Q: What surface of the target does the binder cover?

A: The target is a DUF306 domain-containing protein from Cellvibrio, possibly just one domain of it. The binder, a nanobody, covers a face of strands and flanking loops that mixes small hydrophobic patches with charged side chains.

Q: Here is the target: MNTRFLLYITIGLMSLTGCAHKNTSTAELVNTYWKLVEIKGTAVAVSDNQREPHMVLNAEQRVAGSDGCNRLMGGYQLSGDSLQFTQMASTRMACLQGASQADLIGVTLPQTARYAIQGEQLELRDASGAIIARFKAVALP

And here is the starting nanobody: QVQLVETGGGLVQPGGSLRLSCTASGFTSSDFLMTWYRQAPGKQRELVAVIFVLSGKTNYTDSVRGRFTISRDNTKNMVYLQMNSLKPEDTAVYYCNVIDSDSWGQGTQVTVSS

In silico complex, binder last:
Amino acid sequence: MNTRFLLYITIGLMSLTGCAHKNTSTAELVNTYWKLVEIKGTAVAVSDNQREPHMVLNAEQRVAGSDGCNRLMGGYQLSGDSLQFTQMASTRMACLQGASQADLIGVTLPQTARYAIQGEQLELRDASGAIIARFKAVALP
Amino acid sequence: QVQLVETGGGLVQPGGSLRLSCTASGFTSSDFLMTWYRQAPGKQRELVAVIFVLSGKTNYTDSVRGRFTISRDNTKNMVYLQMNSLKPEDTAVYYCNVIDSDSWGQGTQVTVSS
């Protein structure tokens, strides 16, 4: 008595892991407001009438933000943990306070070669692997 | 040149609600970020809320999460801040901004006191 009952084993591995981001406590690089907290090892200061230094990367490979005095804008290229800012520019308004910090941000961000995110913390590193900037996300989604 | 006009502030008791409005004009970028900041006397201007124009994603500072809601009207270049369960600590001048602006509007005063 041959019962040709084939057990279908083909479905058990179909769990589509691609849609499961169950642990979402880690911020995403793109579409996050990144507040700058440290630049070249120095804690960032914010003057009373200035916008906090920050950046945002959008889904169209654009970056925009502020150095505390002036608007920053440009593009970026992303591949794995490699991050390169492109065509970075800033407006050139007079800075009563924070001019040195703003200038440092403007020369430092283009040196970015890699990034890493841990929780709400973003680190940028140059080509030598040195940490050049640290950011904090404005709360996780 | 971008122009920012904030309205909707006022005096309210603790636990009350206010809705702030911001009209942003003179900008042309479709990929911009709209934000609300606030500044209490003697303190630094701090971020309150953001909305990403392209994705519609929103973010909030921890002190307002769950009480404040940022939204926008795509057809009118307007952004709103609905503030519920207001506390005395929310007393500040509130400013909107857009990512491609180098300047601030006049702001709108919110005062929460009994």

How should I read the results?

A: Structures and outcomes alike are computed, not measured. Numbering runs sequentially along each chain, without an antibody scheme. Edited residues always belong to the binder, and the partners they touch belong to the target.

Q: The first design is p.Asp100Asn/p.Ser101Thr/p.Asp102Glu, in CDR3. The backbones of Asp100 and Ser101 hydrogen-bond to Arg71 and Arg51, respectively, while Asp102 bonds to Thr91 and rests against Met93. What happens?

A: It ranks lower than the start, and no reliable pose emerges. Losing an acid near target arginines may hurt, but the edits cannot be separated.

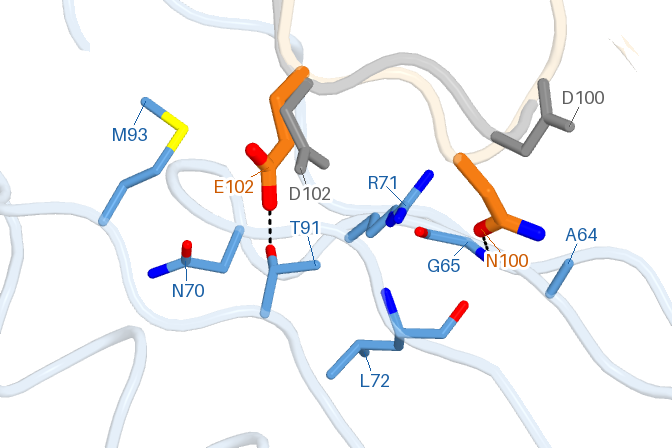
Edits p.Asp100Asn and p.Asp102Glu near target Arg71, Thr91 and Met93, with old side chains gray, new ones orange and target residues blue. Each close-up shows one of several predicted models, with close polar atoms joined by dashes; only those that persist from model to model count as bonds in the text.

Q: Back on the starting sequence, what about p.Ile99Glu? This CDR3 isoleucine lies against Ala64.

A: The modelled interface improves greatly, making this the running best. Glu99 still touches Ala64, and adds a salt bridge to Arg51, a hydrogen bond to His54 and packing on Val56. Its carboxylate probably satisfies polar partners that isoleucine cannot. Elsewhere, binder Arg65 reaches target Leu140, while the hydrogen bonds from Asp100 to Arg71 and Asp102 to Thr91 disappear.

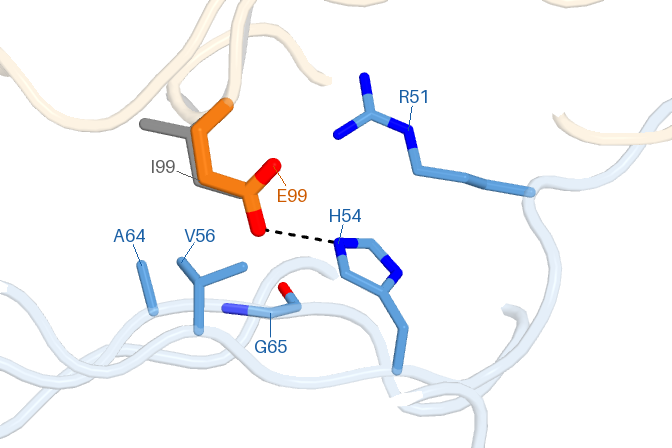
Edit p.Ile99Glu among target Arg51, His54, Val56 and Ala64.

Q: With Glu99 kept, how does p.Ser55Arg fare? Ser55, in CDR2, only grazes Asn31.

A: It ranks far lower. Without a dependable pose the cause is uncertain, though a long, charged side chain may not fit there.

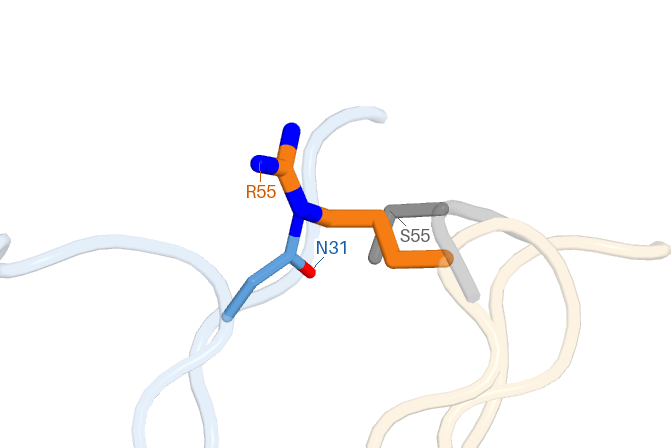
Edit p.Ser55Arg beside target Asn31.

Q: And p.Ser101Thr alone, where the serine's backbone bonds to Arg51?

A: The predicted effect is negative. That bond survives, but binder Asp102 loses the salt bridge it makes with Arg71 in the running best, despite regaining Thr91. The added methyl may shift the loop.

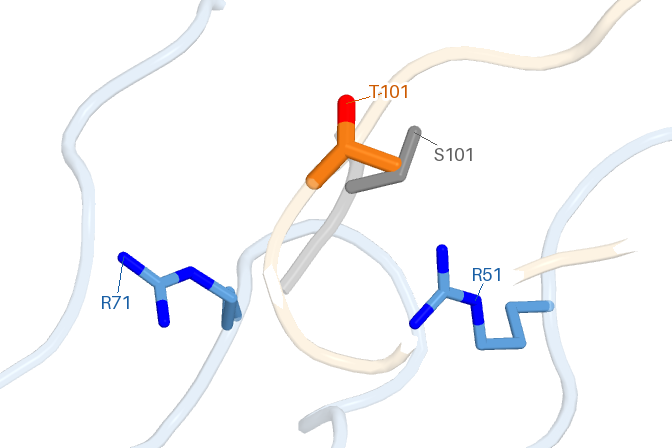
Edit p.Ser101Thr with target Arg51 and Arg71.

Q: In the running best, CDR1's Phe32 spreads over Val56, Asn58, Arg62, Val63 and Ala64. What does p.Phe32Val do?

A: The calculation strongly disfavors it. Valine no longer reaches Arg62 or Val63, suggesting it is too short for the patch. The hydrogen bond from binder Tyr37 to target Tyr33 also goes.

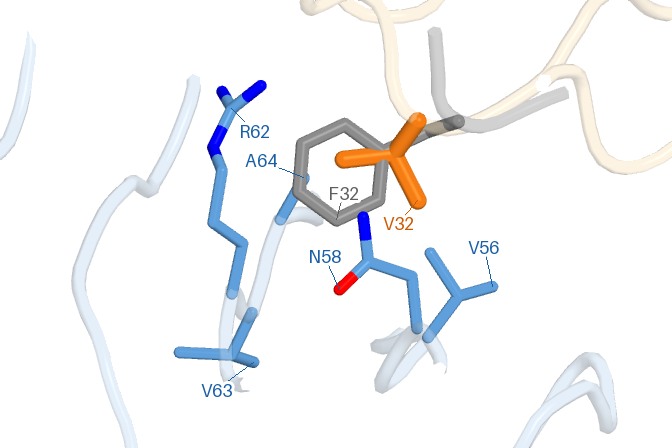
Edit p.Phe32Val over target Val56, Asn58, Arg62, Val63 and Ala64.

Q: What about p.Phe32Gln/p.Ser101Asn, changing both that phenylalanine and the serine bonded to Arg51?

A: The pair ranks far lower and yields no trustworthy pose. A polar amide may suit the Phe32 patch poorly, but either edit could be responsible.

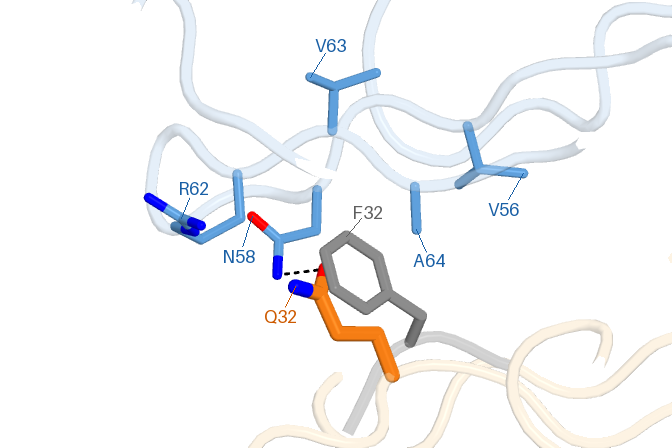
Edit p.Phe32Gln with target Val56, Asn58, Arg62, Val63 and Ala64.

Q: And p.Phe32His, placing a different ring on the same patch?

A: That is predicted to destabilize the complex greatly, and the pose is unresolved. Histidine is smaller and more polar, so a ring alone seems insufficient.

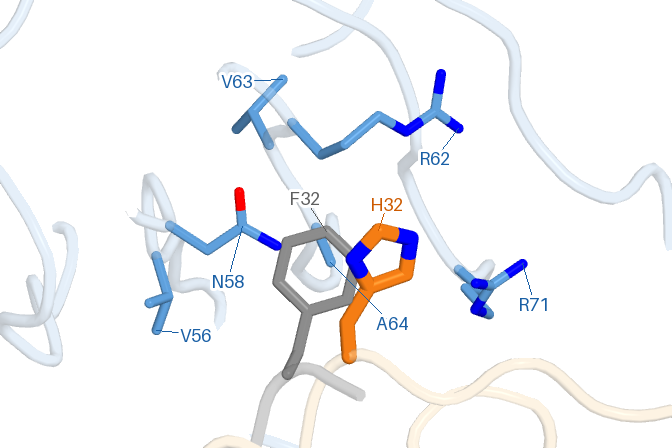
Edit p.Phe32His near target Val56, Asn58, Arg62 and Ala64.

Q: Its neighbor Leu33 leans on Val56. How does p.Leu33Lys do?

A: It ranks much lower, with no convincing placement. Burying a charge against valine is a plausible cost.

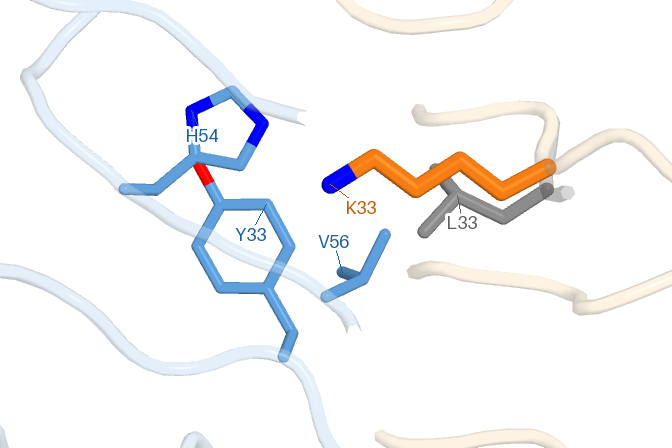
Edit p.Leu33Lys, laid onto the earlier design's pose, near target Tyr33, His54 and Val56.

Q: CDR2's Phe52 sits against Asn31, Thr32 and Val56. What comes of p.Phe52Trp?

A: The modelled interface deteriorates. Tryptophan retains Asn31 and Val56 but loses Thr32, and binder Asn59 takes over from binder Arg65 at target Ala139. The larger ring probably forces a poorer seating.

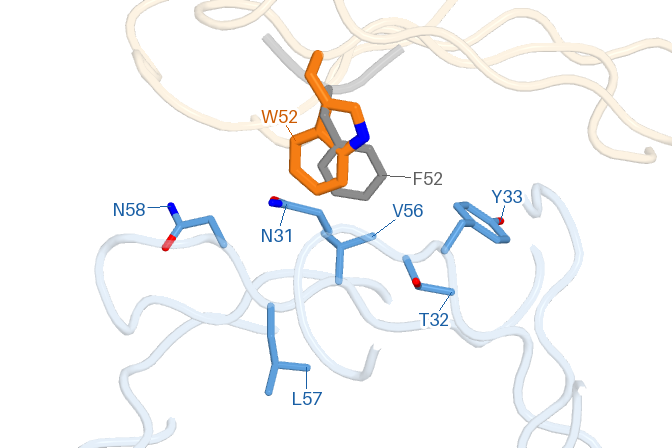
Edit p.Phe52Trp beside target Asn31, Thr32 and Val56.

Q: What about p.Ser101Asn by itself, at the backbone contact with Arg51?

A: The predicted effect is strongly negative, with no reliable pose. This edit could therefore account for the earlier Gln32 pair's result. As with threonine, the loop may resent anything larger than serine.

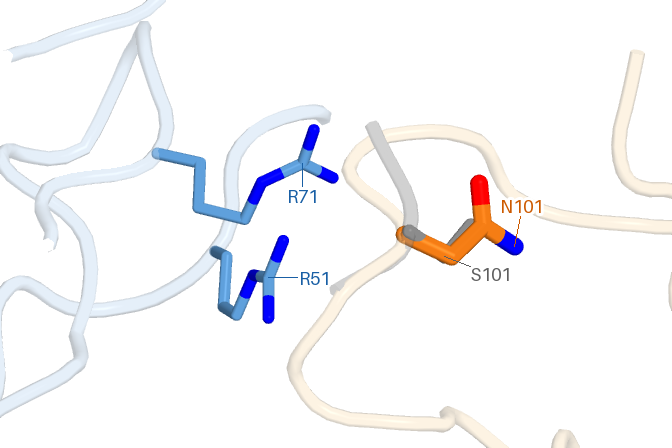
Edit p.Ser101Asn with target Arg51 and Arg71.

Q: Next is p.Asp31Thr/p.Phe32Met, in CDR1. Asp31 has no persistent partner in the running best, and Phe32 covers the patch from Val56 to Ala64. How does it rank?

A: Higher, so both edits join the running best. Met32 keeps phenylalanine's partners and adds Leu57, while Thr31 stays unengaged. Binder Ser30 gains a backbone bond to Arg62, and binder Ser55 a bond to Asn31. A long, flexible, nonpolar chain may mold to the patch better, though neither edit is tested alone.

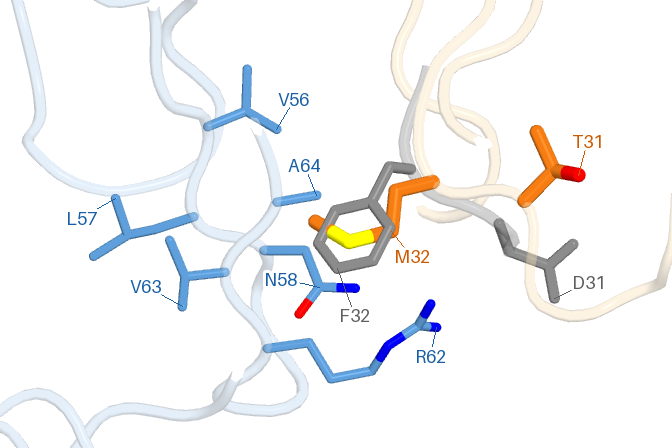
Edits p.Asp31Thr and p.Phe32Met near target Val56, Leu57, Asn58, Arg62 and Ala64.

Q: On that background, consider p.Leu54Tyr/p.Ser55Leu/p.Val98Pro. In CDR2, Leu54 touches Glu60 and Ser55 bonds to Asn31; in CDR3, Val98 skims Arg51. What follows?

A: The modelled interface deteriorates sharply. Tyr54 finds no lasting partner, Leu55 touches Asn31 without the hydrogen bond, and Pro98 remains marginal. Binder Ser30 also lets go of Arg62. These losses may contribute, but no single edit can be blamed.

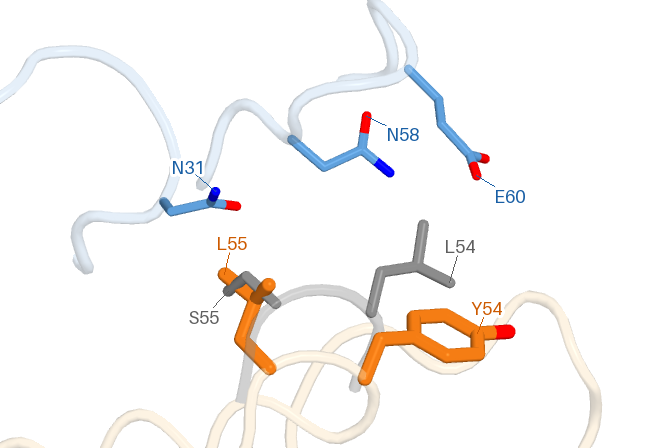
Edits p.Leu54Tyr and p.Ser55Leu near target Asn31, Asn58 and Glu60.

Q: And p.Phe52Trp in the Met32 background, where Phe52 still meets Asn31, Thr32 and Val56?

A: It is strongly disfavored, this time without a credible pose. Both backgrounds suggest limited room for the ring.

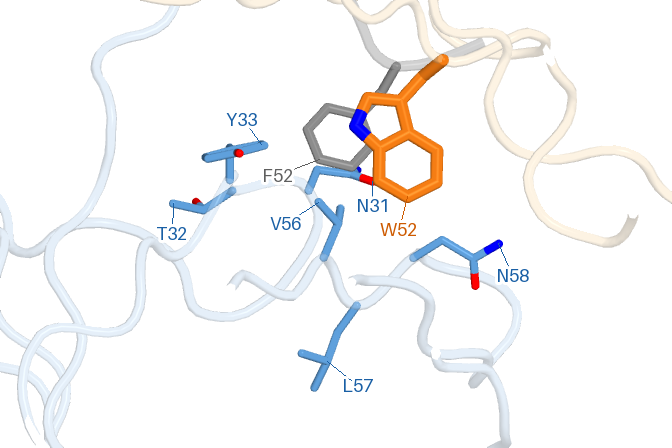
Edit p.Phe52Trp with target Asn31, Thr32, Tyr33 and Val56.

Q: How about p.Ser30Asp/p.Leu54Lys/p.Val98Tyr? The backbone of CDR1's Ser30 bonds to Arg62, Leu54 touches Glu60, and Val98 brushes Arg51.

A: The set is predicted to stabilize the complex and becomes the running best. Lys54 keeps the packing and adds a salt bridge to Glu60, Asp30 preserves the backbone bond, and Tyr98 has no steady partner. Binder Tyr60 also forms a backbone bond with Leu140. The charge pair is an appealing explanation, but it is not isolated.

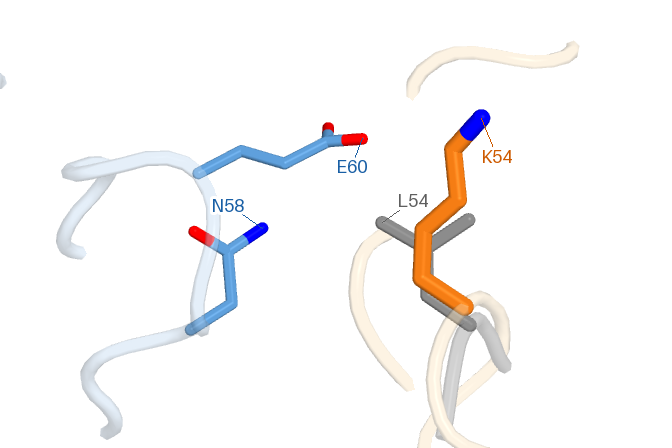
Edit p.Leu54Lys beside target Asn58 and Glu60.

Q: From there, what about p.Val50Trp/p.Asn97Phe/p.Ser101Tyr? CDR2's Val50 rests on Tyr33; in CDR3, Asn97 bonds to Arg51, and Ser101 now lightly touches Arg51 and Arg71.

A: It ranks far lower, with no dependable pose. The bulky rings may crowd the interface, and phenylalanine cannot make asparagine's hydrogen bond, but their shares are unknown.

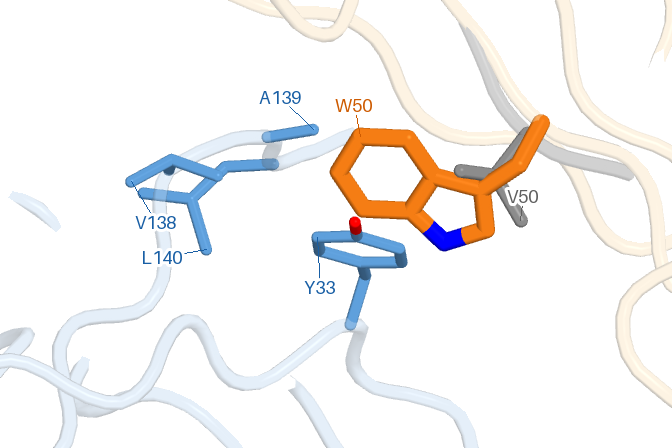
Edit p.Val50Trp, laid onto the earlier design's pose, near target Tyr33, Val138, Ala139 and Leu140.

Q: Which design is best overall?

A: The one carrying p.Ser30Asp/p.Asp31Thr/p.Phe32Met/p.Leu54Lys/p.Val98Tyr/p.Ile99Glu. It ranks far higher than the start, and its interface is confidently predicted.

Its sequence is: QVQLVETGGGLVQPGGSLRLSCTASGFTSDTMLMTWYRQAPGKQRELVAVIFVKSGKTNYTDSVRGRFTISRDNTKNMVYLQMNSLKPEDTAVYYCNYEDSDSWGQGTQVTVSS

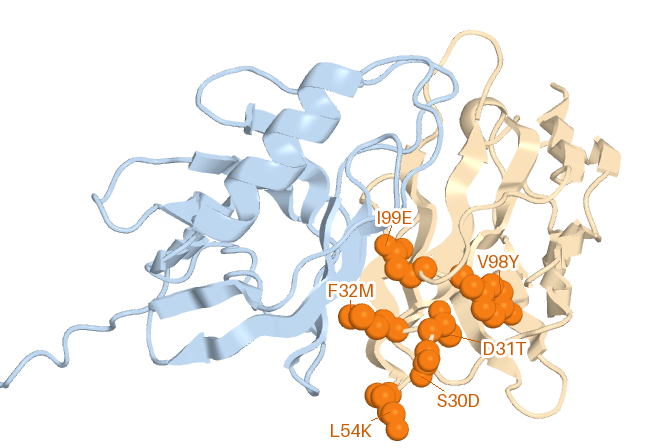
The final complex, with the target pale blue, the binder pale orange and side chains that differ from the start as orange spheres.

Q: What does this target want from a binder?

A: The predictions favor glutamate at binder position 99, the clearest single gain. In the final model it bonds to target His54 and the Gly65 backbone, although the earlier Arg51 salt bridge is absent. Around target Val56, they favor nonpolar side chains: methionine or phenylalanine at 32, leucine at 33 and phenylalanine at 52. Lysine at 54 complements target Glu60, with support only from a combined edit.

Binder Tyr37 and Val50 hold target Tyr33, binder Asn97 and Trp104 hold Arg51, and binder Asn59, Tyr60 and Arg65 hold the loop around Leu140. The calculation argues for keeping serine at binder positions 55 and 101, and for avoiding valine or histidine at 32, lysine at 33 and tryptophan at 52.